This site on the bacterial enamine deaminase RidA is a mostly helical surface where acidic and basic side chains sit among aromatic and aliphatic ones. A binder has to cover the nonpolar patches while leaving the neighbouring charges either paired or solvated.

Target: MYRVAGNNQVLYTPVVAVQTGDHVHIYVSGRTSRLLDGSLAGEGDMRAQLRLTCENVGKALAGVGATFADVVRTNTYATDLDAYYRCVDERAKFFTDPLPTSTVVGVTRLAMPGMLVEIEVEAIIEPERLRVEG

Starting antibody Fv: VH: EVQLVESGGGLVQPGGSLRLSCAASGYTFTDHEINWVRQAPGKGLEWVGWIWPKYGNPTYAADFKRRFTFSLDTSKSTAYLQMNSLRAEDTAVYYCAKDYEDEKESSDALAVWGQGTLVTVSS VL: DIQMTQSPSSLSASVGDRVTITCSASQDIYEKLNWYQQKPGKAPKVLIYFADKLQSGVPSRFSGSGSGTDFTLTISSLQPEDFATYYCQQFFGSKWTFGQGTKVEIK

Predicted complex (target, then binder):
Amino acid sequence: MYRVAGNNQVLYTPVVAVQTGDHVHIYVSGRTSRLLDGSLAGEGDMRAQLRLTCENVGKALAGVGATFADVVRTNTYATDLDAYYRCVDERAKFFTDPLPTSTVVGVTRLAMPGMLVEIEVEAIIEPERLRVEG
Amino acid sequence: EVQLVESGGGLVQPGGSLRLSCAASGYTFTDHEINWVRQAPGKGLEWVGWIWPKYGNPTYAADFKRRFTFSLDTSKSTAYLQMNSLRAEDTAVYYCAKDYEDEKESSDALAVWGQGTLVTVSS
Amino acid sequence: DIQMTQSPSSLSASVGDRVTITCSASQDIYEKLNWYQQKPGKAPKVLIYFADKLQSGVPSRFSGSGSGTDFTLTISSLQPEDFATYYCQQFFGSKWTFGQGTKVEIK
Repeated sequence: MYRVAGNNQVLYTPVVAVQTGDHVHIYVSGRTSRLLDGSLAGEGDMRAQLRLTCENVGKALAGVGATFADVVRTNTYATDLDAYYRCVDERAKFFTDPLPTSTVVGVTRLAMPGMLVEIEVEAIIEPERLRVEG
Repeated sequence: EVQLVESGGGLVQPGGSLRLSCAASGYTFTDHEINWVRQAPGKGLEWVGWIWPKYGNPTYAADFKRRFTFSLDTSKSTAYLQMNSLRAEDTAVYYCAKDYEDEKESSDALAVWGQGTLVTVSS
Repeated sequence: DIQMTQSPSSLSASVGDRVTITCSASQDIYEKLNWYQQKPGKAPKVLIYFADKLQSGVPSRFSGSGSGTDFTLTISSLQPEDFATYYCQQFFGSKWTFGQGTKVEIK
């Protein structure tokens, strides 16, 4: 079993990769519209938060050698489902055929004030594609 | 000026293949998805699908995903539509189209269209 | 797939007439609907986006309304340049569809 650890100074690992046989299963912790400095972008704006959340998922996948095409599962958490579905065309631009399995649920709130949407994903890649950097 | 120019249309026999090009200019190619839309003679518009150059990930309308393939050459700012196993009902004008700008509110309105290229599938 | 049904399929009208075209979606698409105009031999041109927002450069005689499943394009006073075919198009999710079109002809 192979494990790619992200940051060991926080409460969770951003990305974990587990090799089983000739497959690597990638787990990506929930992404939001947080910037590198930890601040939240797109406050009050579901469309902006959803787009940036998807971009941050893409960055996490790319960091281990995966792409959106490798995603097999998404779980989406939103504070306002009607607002989310009015913006779901933004998500559709990232997660394409073959479409991943999906759960979308409404929640009272997310981990930080002002967060409107969070997406976690699982992906599967061939071992030779895995990138592991420190 | 933002422009899309299709090319590569022509006459092809049933069962044949053809590759269409969509040359883009006047904007950052990777910032916008490219849509393909077709129109058979005397018929309405039909969405074929899109591809986003930034991630290279396509989405196809169900009727096309087995016979049509999108691809890109980012060094030439060009999108391609590879059509295989062509049938008479694929005879149409093929357009490429995109939204106007990446910050606009209506992000999926197809504001920029090429002039189209005619594909004729006939024996 | 989300089906988009336009009505009528065609109509004949005179300059100055008020023209109304409807579009019905097979499911709730919120306000995620665009309207296009196409003249013979030309590529389509967007008129209305997000159900009711007028595209820049489009005359104010064009207007759109509706949400959910039922949408309307209105031309308040038809002009000679408005004889064309009109299409609605939904963009709710990852798979888009156009209505079958409405041809507006001179009476």

Structures and outcomes here are all computed: a predicted interface, not an experiment, settles each verdict. H: and L: mark the binder's heavy and light chains, each numbered sequentially, and unprefixed residues belong to the target. Each variant is built on the running best and compared with it.

## Variant 1

With H:p.Glu33Asp + L:p.Gly93Asn + L:p.Lys95Arg, the modelled interface deteriorates. In the starting design, H:Glu33 forms a salt bridge with Lys93, L:Lys95 forms one with Asp97, and L:Gly93 grazes Val88 and Ala92. The charges are conserved, but the variant cannot be placed reliably, so the cause is unresolved.

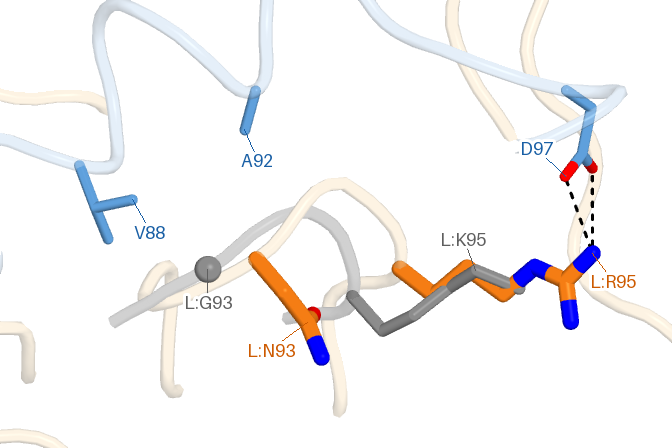
L:p.Lys95Arg and L:p.Gly93Asn near Val88, Ala92 and Asp97, with old side chains gray, new ones orange and target residues blue. In every panel, a dashed line is a polar contact in that particular model; the text goes by what most predictions agree on, which may be fewer bonds.

## Variant 2

L:p.Phe91Tyr + L:p.Gly93Ile underperforms in silico. It adds a hydroxyl to the ring lying against Asp89 and a branched side chain beside Val88 and Ala92. No dependable pose emerges to show which matters.

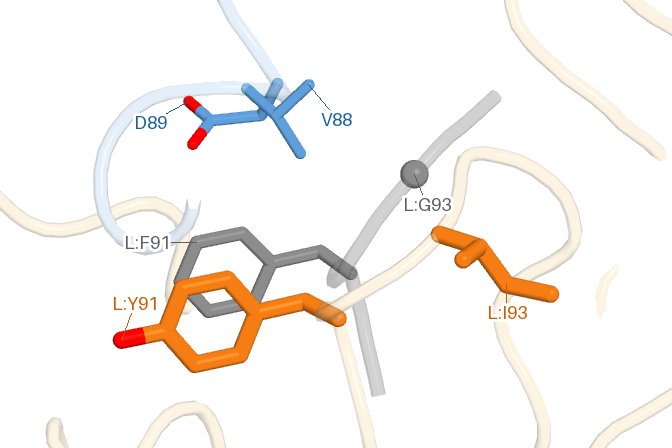
L:p.Phe91Tyr and L:p.Gly93Ile with Val88 and Asp89.

## Variant 3

H:p.Asn57His + L:p.Glu31Gln is predicted to bind far more weakly. H:Asn57 only brushes Thr96, whereas L:Glu31 pairs with Arg86. Removing that charge is a plausible cause, though the mutations are not separated and the pose is uncertain.

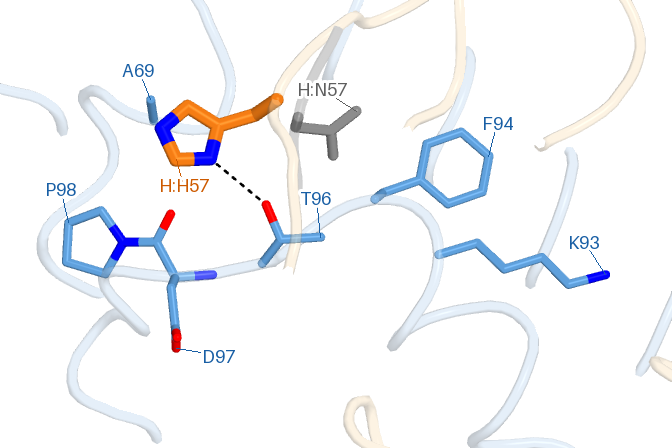
H:p.Asn57His near Phe94, Thr96 and Asp97.

## Variant 4

The modelled interface deteriorates sharply with H:p.Tyr55Lys + L:p.Tyr30Phe. H:Tyr55 rests against Phe68 and Phe94, an unlikely home for a charge, and phenylalanine lacks the hydroxyl that lets L:Tyr30 hydrogen-bond to Asp82. Either could contribute, and the model settles on no clear arrangement.

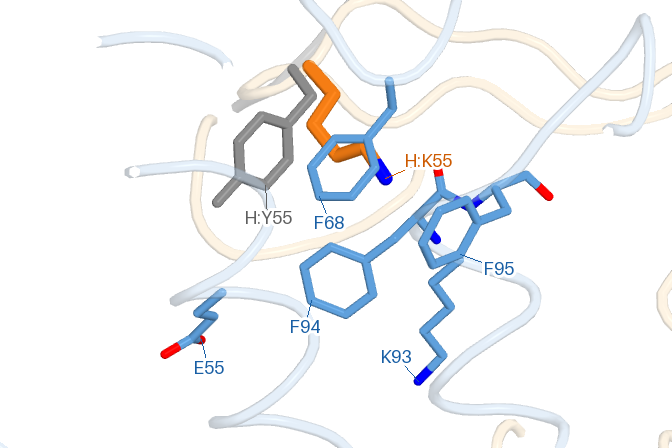
H:p.Tyr55Lys near Phe68 and Phe94, with the variant laid onto the earlier design's pose.

## Variant 5

H:p.Ser107Gly + H:p.Asp108Ser + L:p.Phe92Tyr is predicted to boost binding and becomes the running best. H:Asp108 paired with Lys93 but also pressed against the like-charged Asp89. Serine gives up both interactions, and relief of the repulsion may outweigh the lost salt bridge. H:Gly107 gains a backbone hydrogen bond to Lys93, the ring at L:92 shifts from Tyr85 to Val88, and L:Phe50 meets Arg47, while L:Tyr30 releases Asp82. The credit belongs to the set.

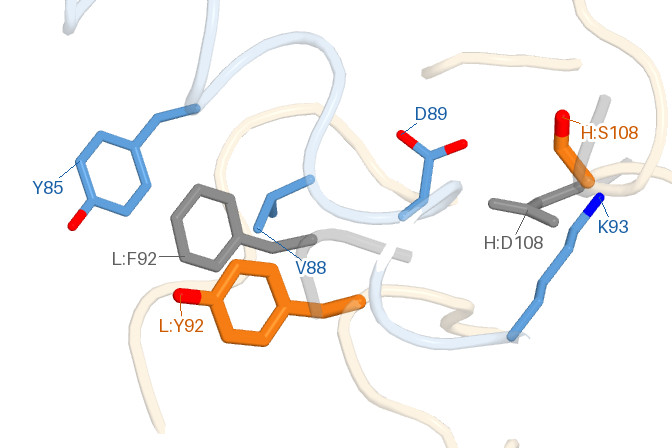
L:p.Phe92Tyr and H:p.Asp108Ser with Tyr85, Val88, Asp89 and Lys93.

## Variant 6

H:p.Lys54Val + L:p.Ser94Ile leaves predicted binding about the same and is not kept. Valine drops a faint contact with Glu55. Isoleucine keeps the serine's contacts with Ala92 and Thr96 and extends to Asp97 and Leu99, but the wider coverage brings no net gain.

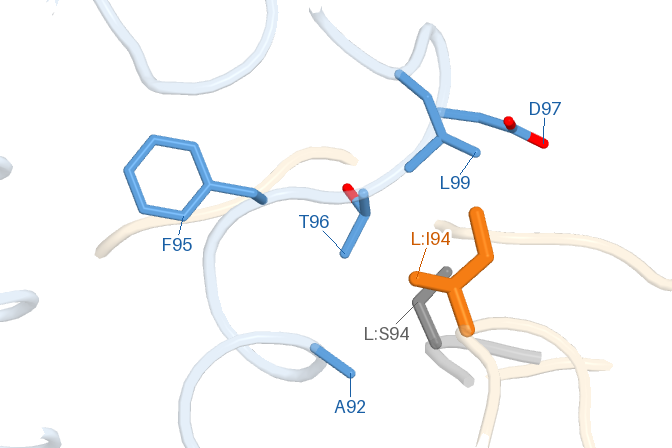
L:p.Ser94Ile with Ala92, Thr96, Asp97 and Leu99.

## Variant 7

The modelled interface holds level with H:p.Glu33Leu + H:p.Trp52Phe + L:p.Phe91Ala, so the running best stands. H:Leu33 lies against Lys93 without a salt bridge, H:Phe52 keeps Lys93 and Phe94 but loses Arg51, and H:Ser106 gains a backbone hydrogen bond to Arg47. L:Ala91 scarcely reaches Asp89. Neither the charge at H:33 nor the ring at L:91 appears indispensable in this combination.

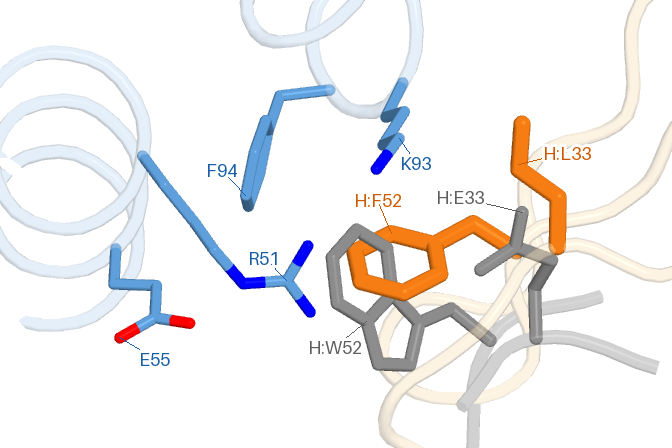
H:p.Trp52Phe and H:p.Glu33Leu with Arg51, Lys93 and Phe94.

## Variant 8

H:p.Tyr55Trp + L:p.Lys32Phe + L:p.Tyr92Arg performs comparably in silico and is set aside. Tryptophan spreads from Phe94 to Glu55, Gly58 and Phe68. L:Phe32 trades a salt bridge to Asp89 and a hydrogen bond to the Arg86 backbone for packing against Arg86, Val88 and Asp89, also removing a positive charge near Arg47. L:Arg92 loosens the contact with Val88. Gains and losses may cancel.

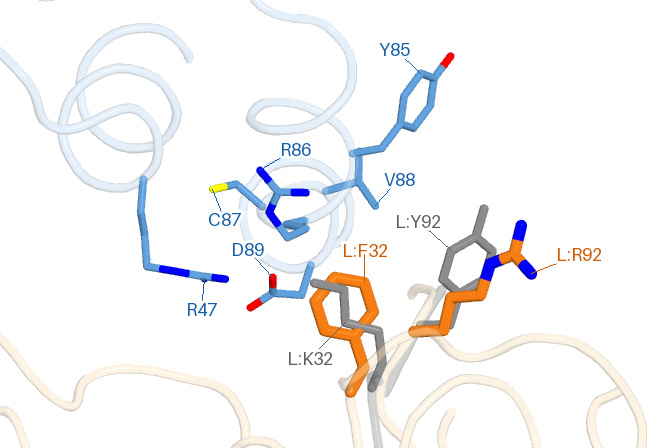
L:p.Lys32Phe and L:p.Tyr92Arg with Arg47, Arg86, Val88 and Asp89.

## Variant 9

Predicted binding is essentially unchanged by H:p.Trp52Tyr + H:p.Tyr55Leu + L:p.Lys32His, and the running best stays. H:Tyr52 retains only Phe94, while L:His32 leans on Arg86 and Asp89 without a salt bridge. H:Leu55 covers Phe68 and Phe94, suggesting that this patch accepts aliphatic as well as aromatic partners.

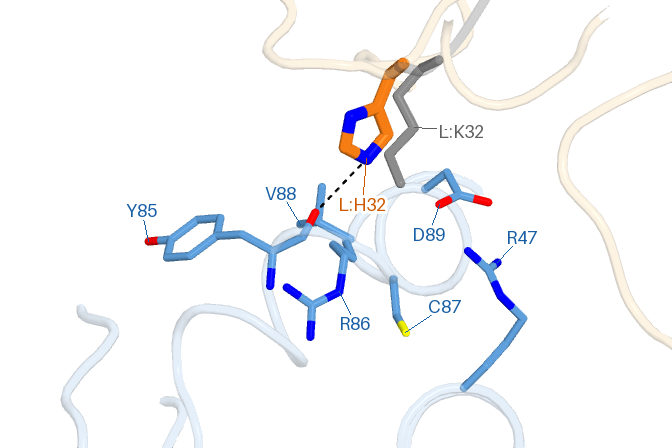
L:p.Lys32His with Arg47, Arg86 and Asp89.

## Variant 10

H:p.Gly107Arg + L:p.Phe91Trp is predicted to diminish binding. Arginine loses the glycine's backbone hydrogen bond to Lys93 and finds no steady partner. L:Trp91 still meets Asp89, but L:Phe50 leaves Arg47 and L:Ser94 leaves Thr96. The added bulk may shift the fit, and a regained salt bridge between L:Glu31 and Arg86 does not compensate.

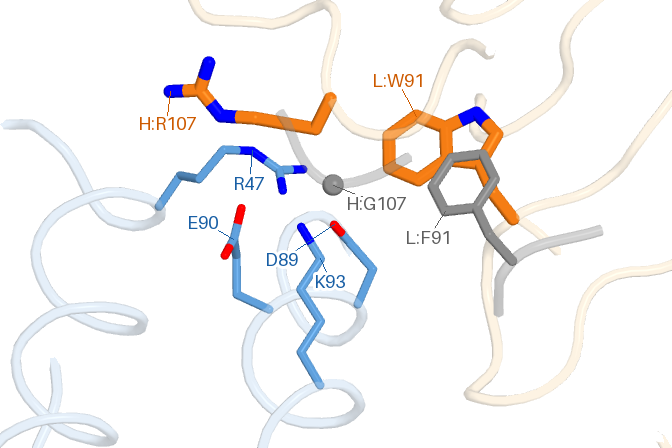
L:p.Phe91Trp and H:p.Gly107Arg with Arg47, Asp89, Glu90 and Lys93.

## Variant 11

H:p.Tyr55Asp + L:p.Phe50Val + L:p.Ser94Asn underperforms badly in silico. It places a carboxylate by Phe94, removes the ring against Arg47 and enlarges the residue beside Ala92 and Thr96. Charge at the aromatic patch is again a suspect, but there is no trustworthy pose to check.

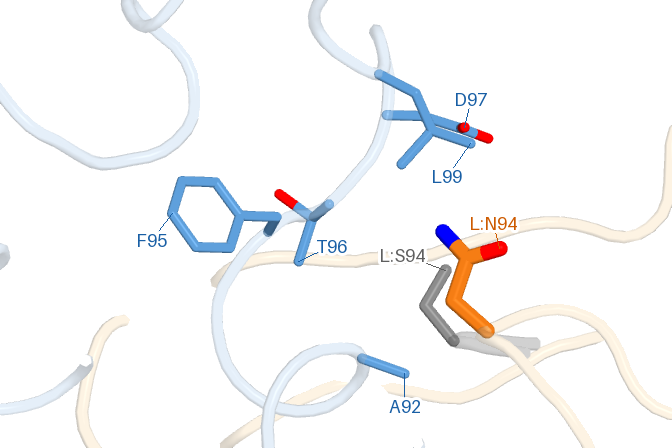
L:p.Ser94Asn with Ala92, Thr96 and Leu99.

## Variant 12

Much weaker binding is predicted for H:p.Glu33Gln + H:p.Trp52Tyr + H:p.Tyr55Arg, which docks ambiguously. H:Tyr52 and an uncharged H:33 have each been tolerated in other combinations, so the inference points to arginine replacing the ring beside Phe94.

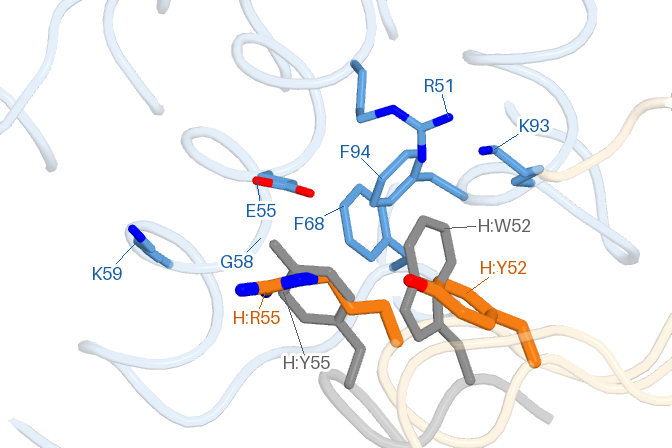
H:p.Tyr55Arg and H:p.Trp52Tyr with Arg51, Phe68, Lys93 and Phe94.

## Variant 13

Under L:p.Glu31Ser + L:p.Phe91Met, the modelled interface deteriorates severely and its geometry becomes uncertain. L:Glu31 only skims Arg86 in the running best, and L:Phe91, against Asp89, has already yielded to alanine without net cost. These contacts do not explain so large a drop.

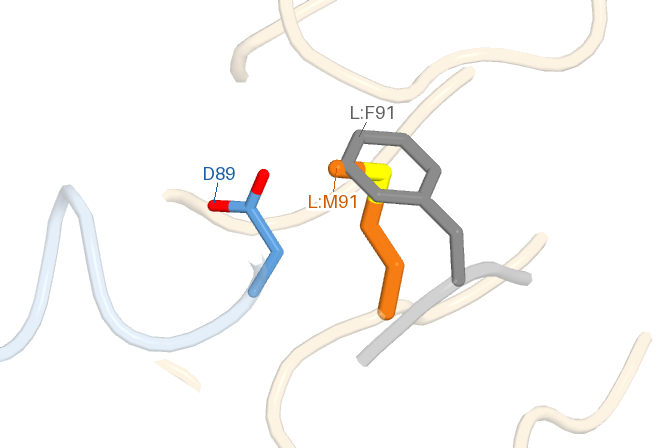
L:p.Phe91Met beside Asp89.

## Variant 14

H:p.Tyr55Arg + L:p.Phe50Glu + L:p.Lys95His is predicted to diminish binding greatly. It removes the rings against Phe94 and Arg47 and the lysine paired with Asp97. Glutamate might seem a natural partner for Arg47, but no credible pose results, and the losses cannot be disentangled.

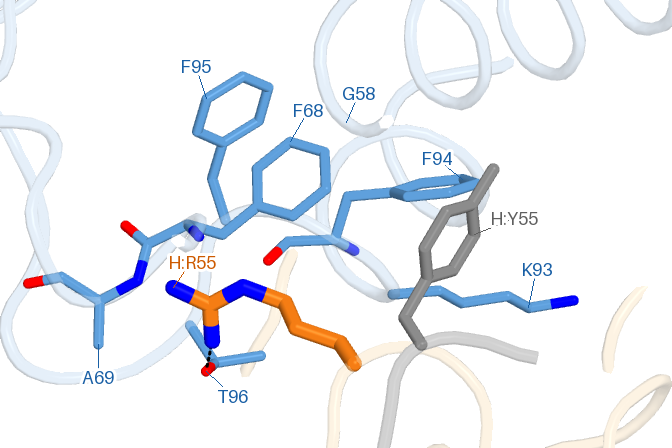
H:p.Tyr55Arg with Phe68, Lys93 and Phe94.

## Variant 15

With H:p.Glu33Asp + L:p.Gly93Tyr, the modelled interface improves, giving a new running best. Where glycine just grazed Ala92, tyrosine lies across Val88, Arg91 and Ala92 and hydrogen-bonds to Arg91. L:Tyr30 recovers Asp82, while L:Tyr92 leaves Val88. The shorter H:Asp33 hardly reaches Lys93 here, so the new ring is the likelier source of the gain, although it is not tested alone.

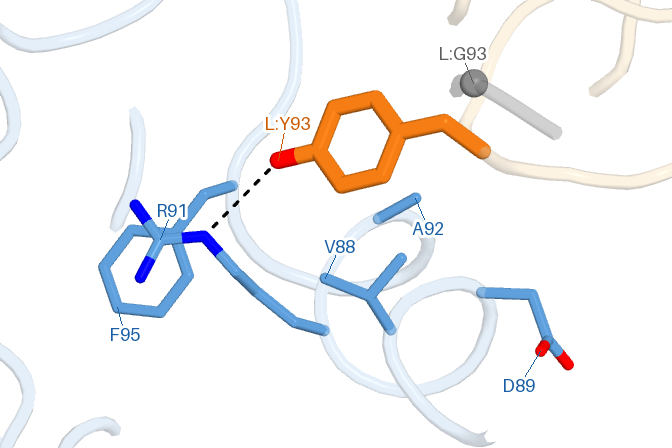
L:p.Gly93Tyr with Val88, Arg91 and Ala92.

## Variant 16

H:p.Glu101Arg + L:p.Ser94Asn is predicted to bind more tightly and is carried forward. Asparagine firms up a marginal contact with Ala92, and H:Asn57 settles against Thr96. Neither residue at H:101 contacts the target steadily, so any effect of the charge reversal is presumably indirect. L:Asn94 also appeared in variant 11, a reminder that a combination's verdict need not apply to each member.

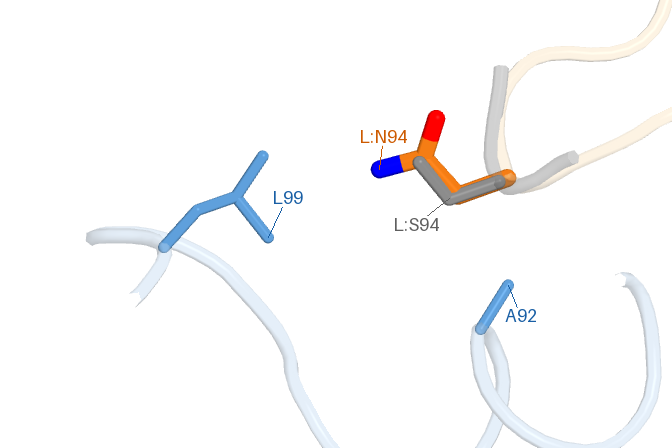
L:p.Ser94Asn with Ala92 and Leu99.

## Variant 17

H:p.Asp33Ser + H:p.Tyr55Pro + L:p.Phe91Asn falls far behind in silico. In the running best, H:Asp33 and H:Asp99 both form salt bridges with Lys93, and both are lost. Proline abandons Phe68 and Phe94, H:Trp52 also leaves Phe94, and L:Asn91 makes only glancing contact with Asp89. Uncovering the aromatic patch while unpairing Lys93 could account for the drop.

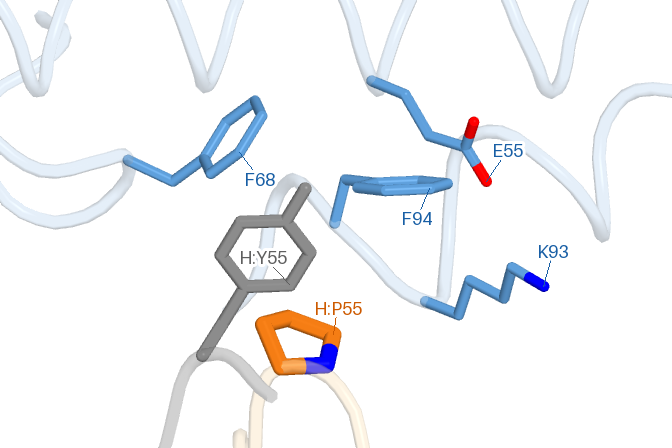
H:p.Tyr55Pro with Phe68, Lys93 and Phe94.

## What the target wants

The overall best is variant 16, carrying H:p.Glu33Asp + H:p.Glu101Arg + H:p.Ser107Gly + H:p.Asp108Ser + L:p.Phe92Tyr + L:p.Gly93Tyr + L:p.Ser94Asn. It far outperforms the start in silico, with a moderately confident predicted interface.

Final sequence: VH: EVQLVESGGGLVQPGGSLRLSCAASGYTFTDHDINWVRQAPGKGLEWVGWIWPKYGNPTYAADFKRRFTFSLDTSKSTAYLQMNSLRAEDTAVYYCAKDYRDEKESGSALAVWGQGTLVTVSS VL: DIQMTQSPSSLSASVGDRVTITCSASQDIYEKLNWYQQKPGKAPKVLIYFADKLQSGVPSRFSGSGSGTDFTLTISSLQPEDFATYYCQQFYYNKWTFGQGTKVEIK

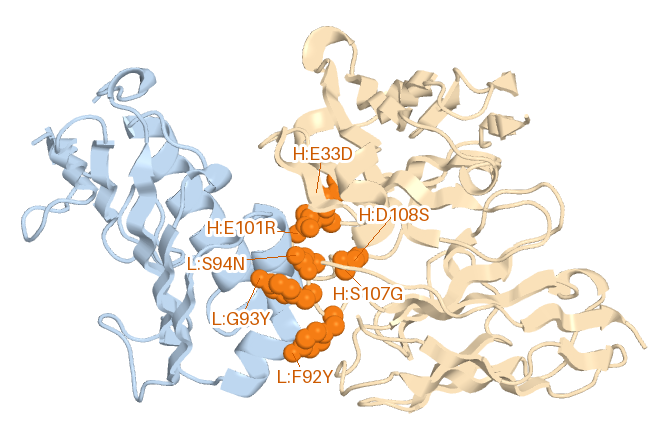
The final complex, with the target pale blue, the binder pale orange and side chains that differ from the start as orange spheres.

The predictions favor nonpolar cover at two patches. Phe68 and Phe94 suit tyrosine, tryptophan or leucine at H:55, with an aromatic H:52 alongside on Phe94. Every variant with a charge or proline at H:55 fares far worse, though always with other mutations present. Val88 and Ala92 suit tyrosine at L:93 and asparagine at L:94, whereas combinations with asparagine or isoleucine at L:93 underperform.

Around these patches, the models favor complementary charges: H:Asp33 and H:Asp99 at Lys93, L:Glu31 at Arg86 and L:Lys95 at Asp97. Every variant replacing either of the last two loses ground, as does each that removes L:Phe50 from Arg47. L:Lys32 pairs with Asp89 but can give way to a ring, and only phenylalanine and alanine at L:91 avoid a predicted loss. The predictions also favor small, uncharged residues at H:107 and H:108, avoiding bulk in that part of the loop and keeping a carboxylate away from Asp89.